Biochemist: The target is an archaeal peptidase A2 domain-containing protein, or possibly one domain of it.

Target sequence: MSAESTGIDETYYPPFPWCLVNIHNLPKTKNVIVKGYIDTGSDGTIVTIDIDERLELHRQPIALAETMGIGGKPELRALYAAIFTVKGIEIVTAVDIRDDVEEVLIGRDILHHLILNIDWKKGTTDLKDP

Starting minibinder: MGYKERAIEELEEEAEKYKEKDEETAKFLESQKNKLEEVANSPAAEQLKTGSKVLFDHMRKRKPDVELFELHQRLVQIFEEGEAEEAQ

Co-folded model of the target and the binder:
């Protein structure tokens, strides 16, 4: 029913801005369309284990990245290739796959390619190609 | 050398590197090598699906180091080559 491709999810407190993303594996033989929750505080995009099970992203290990863990200790994280389509814009990036997140989190690796507008009073999220 | 023999060699060599520094990973790699030896006739596509997932799950639980991550990449490449060979 809904034609909306963005919004703010008020089942979360505080409310959580989101956009629909189409996620493909690199060969584009599998895809899913899900809500991606917008996280400007994250440098990288994170997907759930369910997304990996559906797309087999674990077959595409493309980067090993250092991140700062709790307490400032470096941690290595393996990252996996995926293709995100957001508002018709295709972005290839390397994602972290985690079992301790409940939602796909869209980080700055994707967001810095876009103009993002969140109006909390109106309850709207808008993403545009610059 | 066939792609399965190359994968077995990679697992064996890597397991040896871990014996003194991470016995759990060494045992895991030996287990994967033994399973690959048992199912030598399984299609490359099935080995890629199962083996990559198992290695990914192991690394997720134990945070990767460079050597294990690179092993994962090499194994994926080896099985993708096997998959291409079997499709001919």
């Amino acid at each position: 029913m809904s034609a909306e491709s963005t919004g703010i999810d008020e089942t979360y407190y505080p409310p959580f801005p989101w956009c629909l993303v189409n996620i493909h594996n690199l060969p584009k033989t599998k895809n899913v369309i899900v809500k991606g929750y917008i996280d400007t505080g994250s440098d990288g995009t994170i997907v759930t284990i369910d997304i990996d099970e559906r797309l087999e992203l674990h077959r595409q290990p493309i980067a090993l990245a250092e991140t700062m863990g709790i307490g400032g200790k470096p941690e290595l994280r393996a990252l996996y290739a995926a293709i995100f389509t957001v508002k018709g814009i295709e972005i290839v990036t390397a994602v972290d796959i985690r079992d301790d997140v409940e939602e796909v989190l869209i980080g700055r690796d994707i967001l810095h390619h876009l103009i993002l507008n969140i109006d909390w009073k109106k309850g709207t999220t808008d993403l545009k190609d610059p | 050398m066939g792609y399965k023999e190359r994968a077995i060699e990679e697992l064996e060599e890597e397991a040896e590197k871990y014996k003194e520094k991470d016995e759990e990973t060494a045992k895991f790699l030996e287990s994967q090598k033994n399973k690959l030896e048992e199912v030598a006739n399984s299609p490359a596509a099935e080995q890629l699906k199962t083996g990559s997932k198992v290695l990914f799950d192991h690394m997720r639980k134990r945070k990767p180091d460079v050597e294990l991550f690179e092993l994962h990449q090499r194994l994926v490449q080896i099985f993708e080559e096997g998959e291409a060979e079997e499709a001919q």

Structural biologist: All structures and binding effects here are model predictions, so experiments might show something different.

Biochemist: What does p.Glu80Asp do in the binder's fourth helix?

Structural biologist: It is predicted to weaken binding, so Glu80 stays. The glutamate only grazes target Arg59, and the variant cannot be placed reliably on the target. Aspartate keeps the charge but is one carbon shorter, so reach toward the arginine may matter.

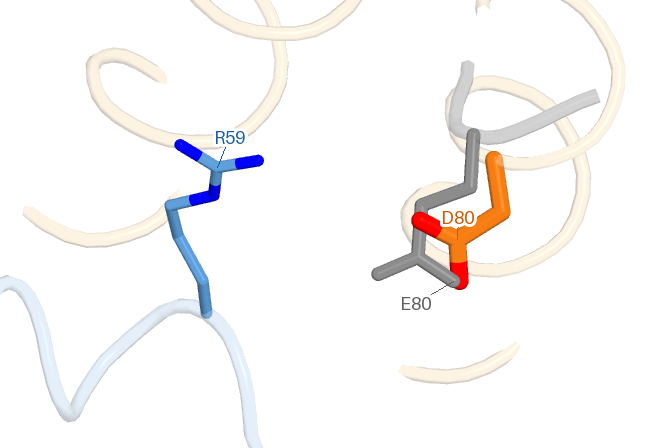
The p.Glu80Asp variant laid onto the earlier pose near target Arg59, with the old side chain gray, the new one orange and the target blue. Here and below, any dashes link polar atoms that lie close in one sampled model; a bond that most other predictions lack is treated as absent in the text.

Biochemist: And p.His58Tyr, in the binder's third helix?

Structural biologist: Computed binding goes up, making this the best design so far. Neither histidine nor tyrosine holds a lasting contact with the target, so the interface offers no direct explanation.

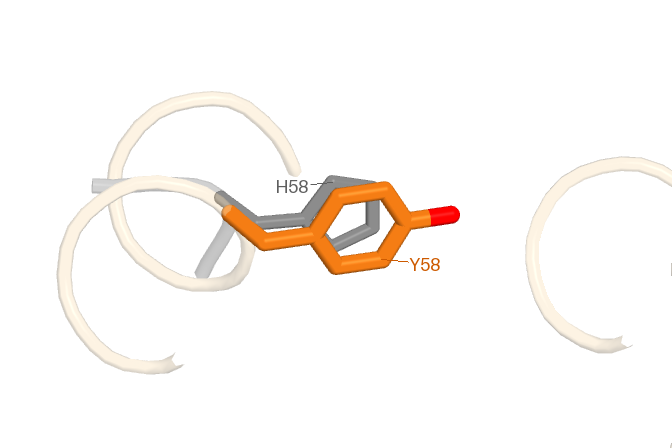
The binder's p.His58Tyr replacement, with no target residue near enough to draw.

Biochemist: With Tyr58 kept, how does p.Gln73Ser fare?

Structural biologist: It is predicted to weaken binding and is dropped. From the fourth helix, Gln73 rests against target Pro61 and hydrogen-bonds to its backbone. Serine hardly reaches that loop residue, and binder Ser52 also loses its hydrogen bond to the backbone of target His58. Being polar is apparently insufficient without glutamine's length.

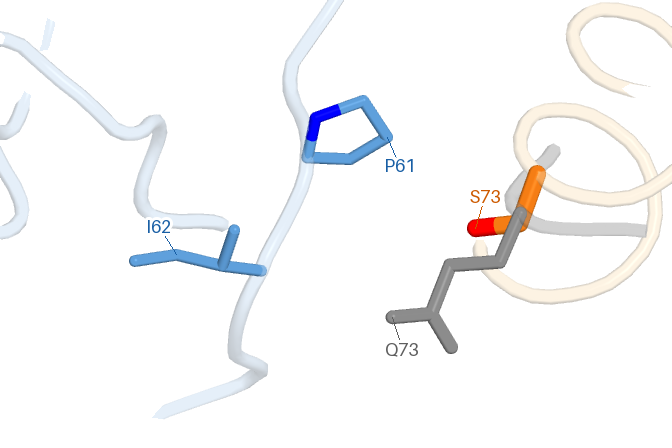
The p.Gln73Ser replacement beside target Pro61 and Ile62.

Biochemist: What about p.Lys53Glu, in the third helix?

Structural biologist: Computed binding goes down, and the lysine stays. It forms a salt bridge with target Asp52 and lies against target His58. The variant has no dependable bound arrangement to inspect, but an acid facing Asp52 would plausibly turn attraction into repulsion.

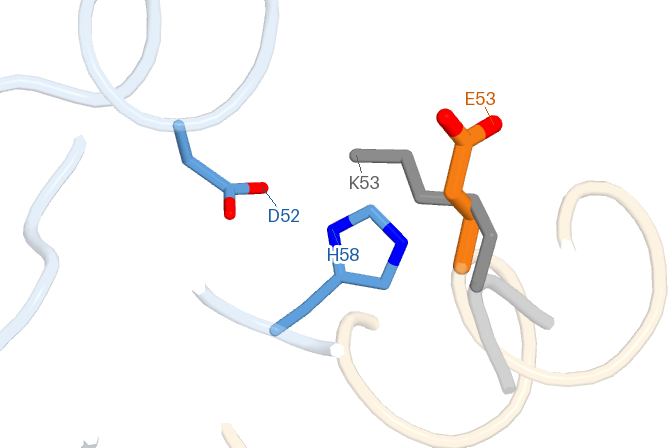
The p.Lys53Glu replacement with target Asp52 and His58.

Biochemist: What happens with p.Phe69Ala?

Structural biologist: Predicted binding weakens sharply, so Phe69 is retained. Its ring extends from the fourth helix over target Pro61, Ile62, Ala63, Leu64 and Ala78, a nonpolar patch formed mostly by strands. With alanine, the binder's placement becomes uncertain, probably because a methyl group cannot cover that surface.

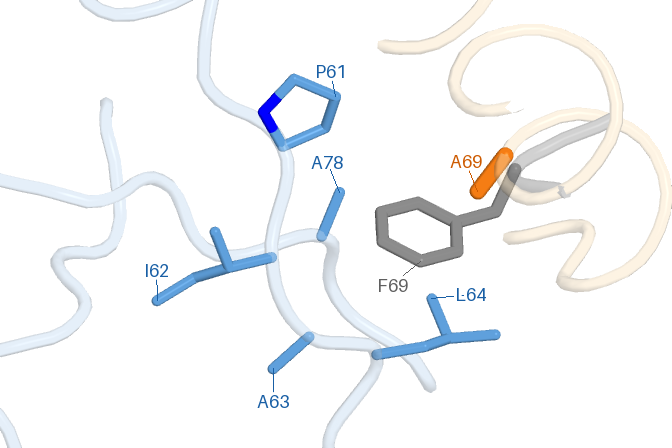
The p.Phe69Ala variant laid onto the earlier pose, with target Pro61, Ile62, Ala63, Leu64 and Ala78.

Biochemist: How about p.Val66Glu, in the same helix?

Structural biologist: Computed binding goes up greatly, and this becomes the best design so far. Valine sits against target Leu64, whereas glutamate only brushes it. Elsewhere, binder Met59 meets target Ala78, binder Arg60 gains a backbone hydrogen bond with target Arg77, and binder Ser52 shifts its hydrogen bond from the backbone to the side chain of target His58. Binder Leu48 leaves target Arg59, and binder Lys53 loses its bridge to Asp52. The benefit may come from this resettling, since glutamate gains no partner itself.

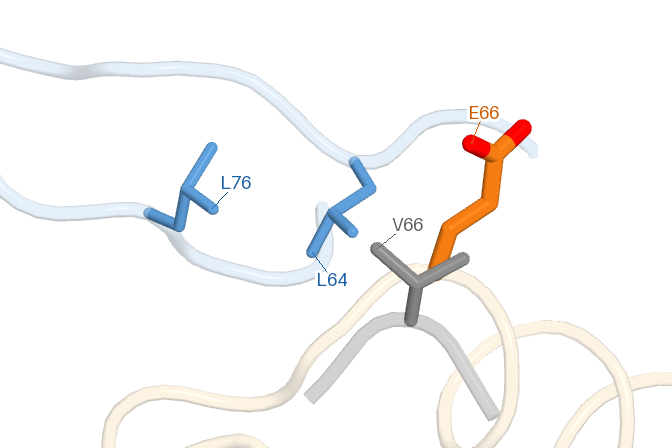
The p.Val66Glu replacement near target Leu64 and Leu76.

Biochemist: On the design with Tyr58 and Glu66, what does p.Phe79Leu do?

Structural biologist: Predicted binding is essentially unchanged, so Phe79 stays. This fourth-helix phenylalanine has no persistent target contact, while leucine touches target Arg59. Binder Lys49 and Lys53 gain salt bridges to target Glu56 and Asp52, respectively, but Lys49 also approaches the like-charged Arg59. The new Ser52, Met59 and Arg60 contacts disappear, so gains and losses may cancel.

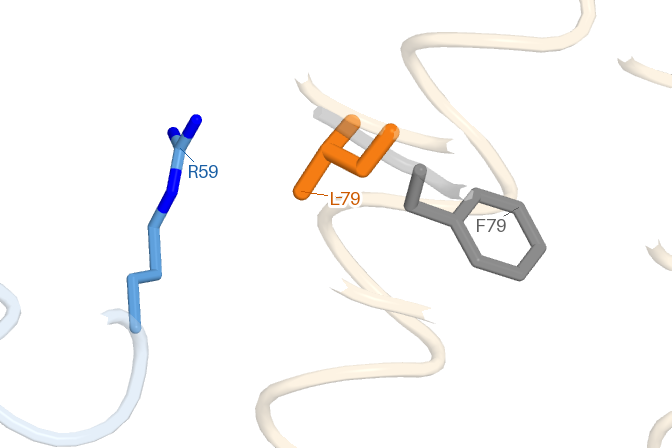
The p.Phe79Leu replacement beside target Arg59.

Biochemist: And p.Glu9Lys, in the first helix?

Structural biologist: Computed binding holds about level, and the replacement is not kept. Neither residue engages the target consistently, which may be why reversing the charge matters so little.

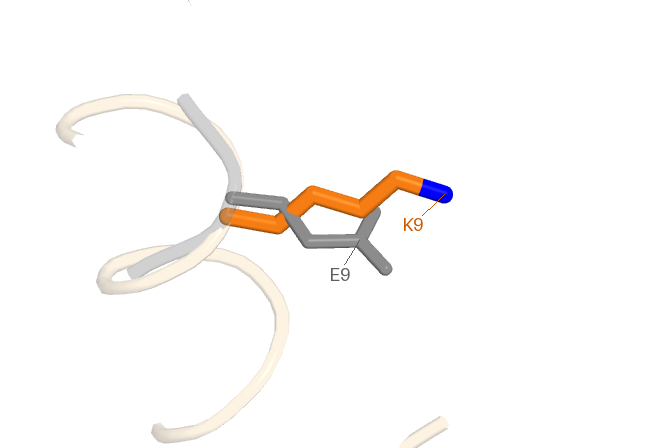
The p.Glu9Lys replacement, with no target residue close enough to show.

Biochemist: What comes of p.Glu66Tyr?

Structural biologist: It is predicted to weaken binding greatly, so glutamate remains. Tyrosine makes fuller contact with target Leu64, binder Pro64 joins it there, and the binder's Leu48 and Lys53 recover their earlier partners. However, the Ser52, Met59 and Arg60 contacts that arrived with glutamate are lost. Covering Leu64 may seat the binder less favorably.

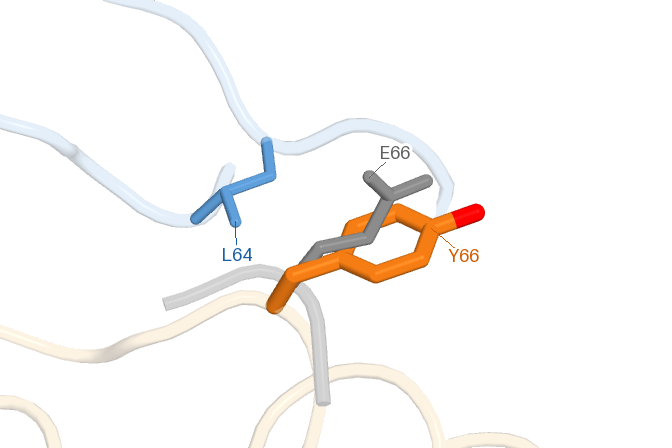
The p.Glu66Tyr replacement with target Leu64.

Biochemist: What about a flexible side chain there, p.Glu66Met?

Structural biologist: Again computed binding falls steeply, and Glu66 stays. Methionine and binder Pro64 both settle against target Leu64, and the same three contacts vanish. Methionine is close to glutamate in size, which suggests that charge or polarity matters more than bulk.

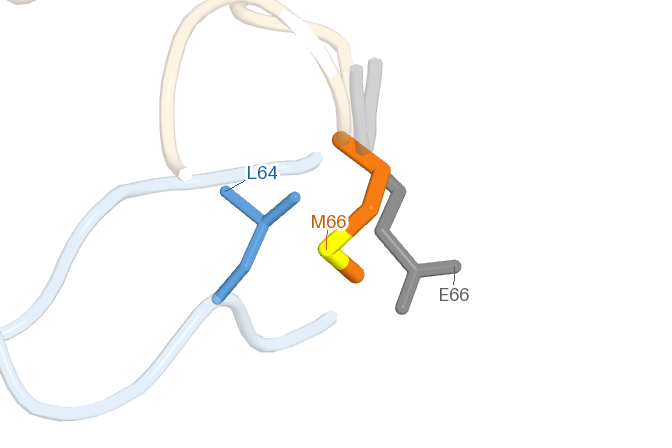
The p.Glu66Met replacement with target Leu64.

Biochemist: How does p.Val76Met turn out, in the fourth helix?

Structural biologist: Predicted binding weakens, so valine is kept. Both side chains touch target Arg59 and Pro61. With methionine, binder Lys53 and Lys63 gain salt bridges to target Asp52 and Glu75, and binder Pro64 meets Leu64. But binder Met59 leaves Ala78, and binder Arg60 loses Arg77 and Ile97. The longer side chain may nudge the third helix away from these strands.

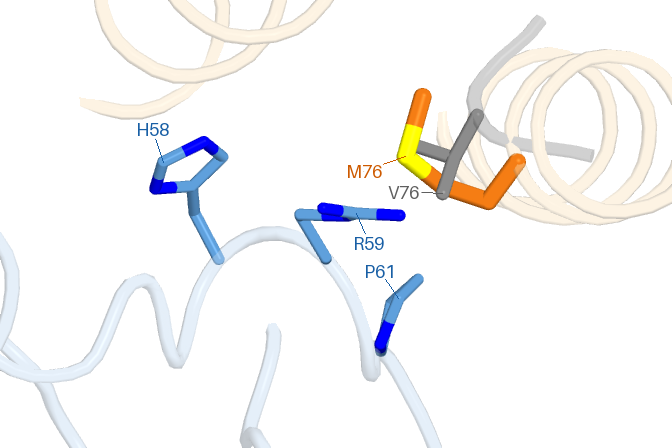
The p.Val76Met replacement among target His58, Arg59 and Pro61.

Biochemist: What is the effect of p.Lys53Arg?

Structural biologist: It is predicted to strengthen binding, and Arg53 joins Tyr58 and Glu66 in the best design so far. Here lysine only rests on target His58. Arginine keeps that contact and adds a salt bridge to target Glu56, probably helped by its longer reach and broad charged tip. That seems to outweigh the loss of binder His72's hydrogen bond to target Tyr80, Val76's contact with Pro61, and Glu83's bridge to Arg59.

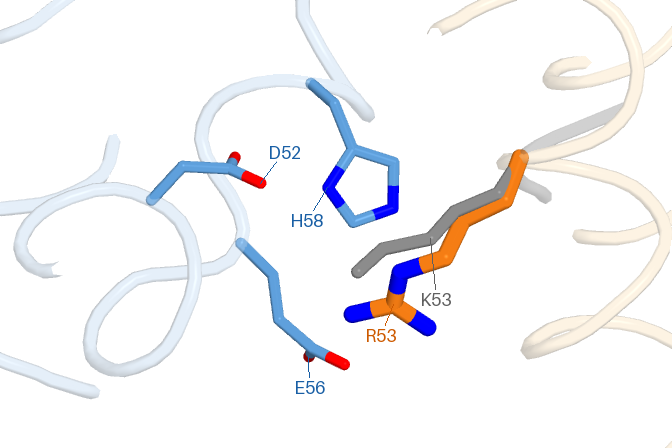
The p.Lys53Arg replacement with target Asp52, Glu56 and His58.

Biochemist: With Arg53 present, what does p.Phe79Leu do?

Structural biologist: This time computed binding goes down sharply, so Phe79 remains. Much as before, leucine touches target Arg59, binder Lys49 pairs with Glu56 while nearing Arg59, and position 53 bridges to Asp52. The Ser52, Met59 and Arg60 contacts are lost again. These similar changes do not explain the different outcome, but a replacement tolerated in one design can evidently be costly in another.

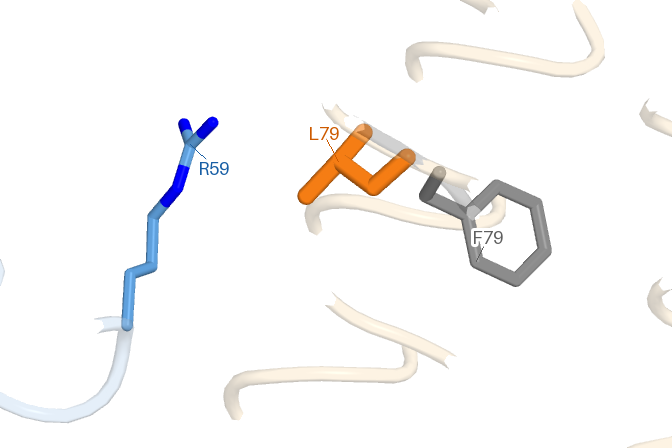
The p.Phe79Leu replacement and target Arg59.

Biochemist: And p.Lys4Arg, in the first helix?

Structural biologist: It leaves predicted binding about where it was and is not carried forward. Both side chains are positive, and neither keeps in touch with the target. Binder His72 regains its hydrogen bond to target Tyr80, without apparent benefit.

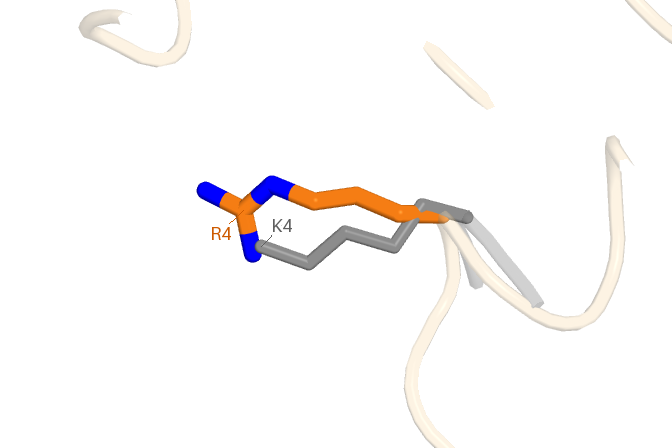
The p.Lys4Arg replacement, with no target residue within drawing range.

Biochemist: How does p.Glu66Phe compare?

Structural biologist: Computed binding drops a long way, leaving Glu66 in place. Phenylalanine lies against target Leu64 and binder Glu83 recovers its bridge to Arg59, but binder Ser52 and Arg53 lose target His58, and Met59 loses Ala78. Valine, tyrosine, methionine and phenylalanine all press on Leu64 and fare much worse than glutamate, suggesting that hydrophobic contact here comes at the expense of the wider fit.

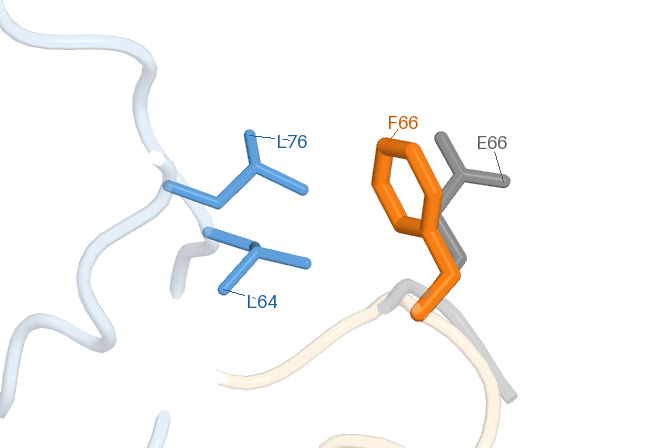
The p.Glu66Phe replacement near target Leu64 and Leu76.

Biochemist: What about p.Lys27Glu, in the second helix?

Structural biologist: It is predicted to weaken binding, so Lys27 stays. Neither residue has a stable target contact. Elsewhere, binder Arg53, His72 and Glu83 gain interactions with target Asp52, Tyr80 and Arg59, respectively, so the contacts leave the decline unexplained.

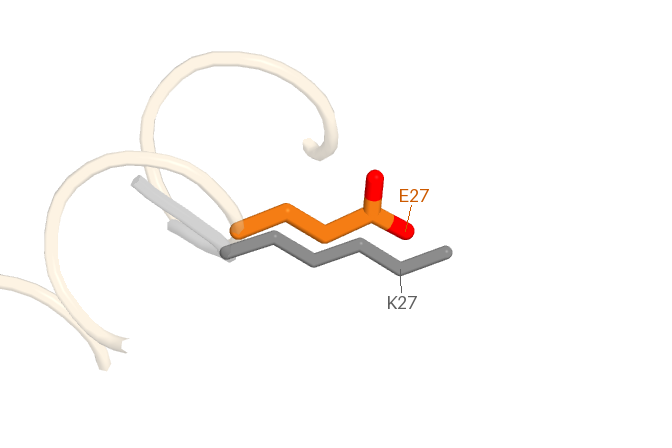
The p.Lys27Glu replacement, with no target residue near enough to appear.

Biochemist: Which design comes out best overall?

Structural biologist: The one carrying p.Lys53Arg/p.His58Tyr/p.Val66Glu. It is predicted to bind far more strongly than the starting design, with a confidently modelled interface.

Final sequence: MGYKERAIEELEEEAEKYKEKDEETAKFLESQKNKLEEVANSPAAEQLKTGSRVLFDYMRKRKPDEELFELHQRLVQIFEEGEAEEAQ

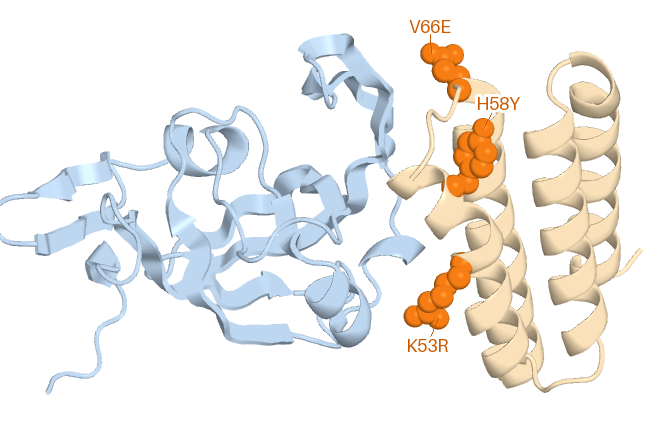
The final complex, with the target pale blue, the binder pale orange and the side chains changed from the start as orange spheres.

Biochemist: So what does this target want from a binder?

Structural biologist: The predictions favor an interface carried by the third and fourth helices. In the fourth, they favor a large hydrophobic side chain at 69 over the target's Pro61 patch, glutamine at 73 to reach Pro61's backbone, compact valine at 76, and glutamate at 80, which ends up in a salt bridge with target Arg59.

In the third helix, they favor a positive charge at 53, preferably arginine, near target Asp52 and Glu56. Binder Phe56 covers target Ile49, Asp52, His58, Tyr80 and Ile97, binder Arg60 bridges to target Asp99, and Leu48, Ser52 and Met59 add support, though no variant tests these positions. Tyr58 and Glu66 are favored despite little or no direct contact.

The predictions argue against shortening binder residues 69, 73 or 80, acids at 27 or 53, hydrophobic side chains at 66, methionine at 76, and leucine at 79 alongside Arg53.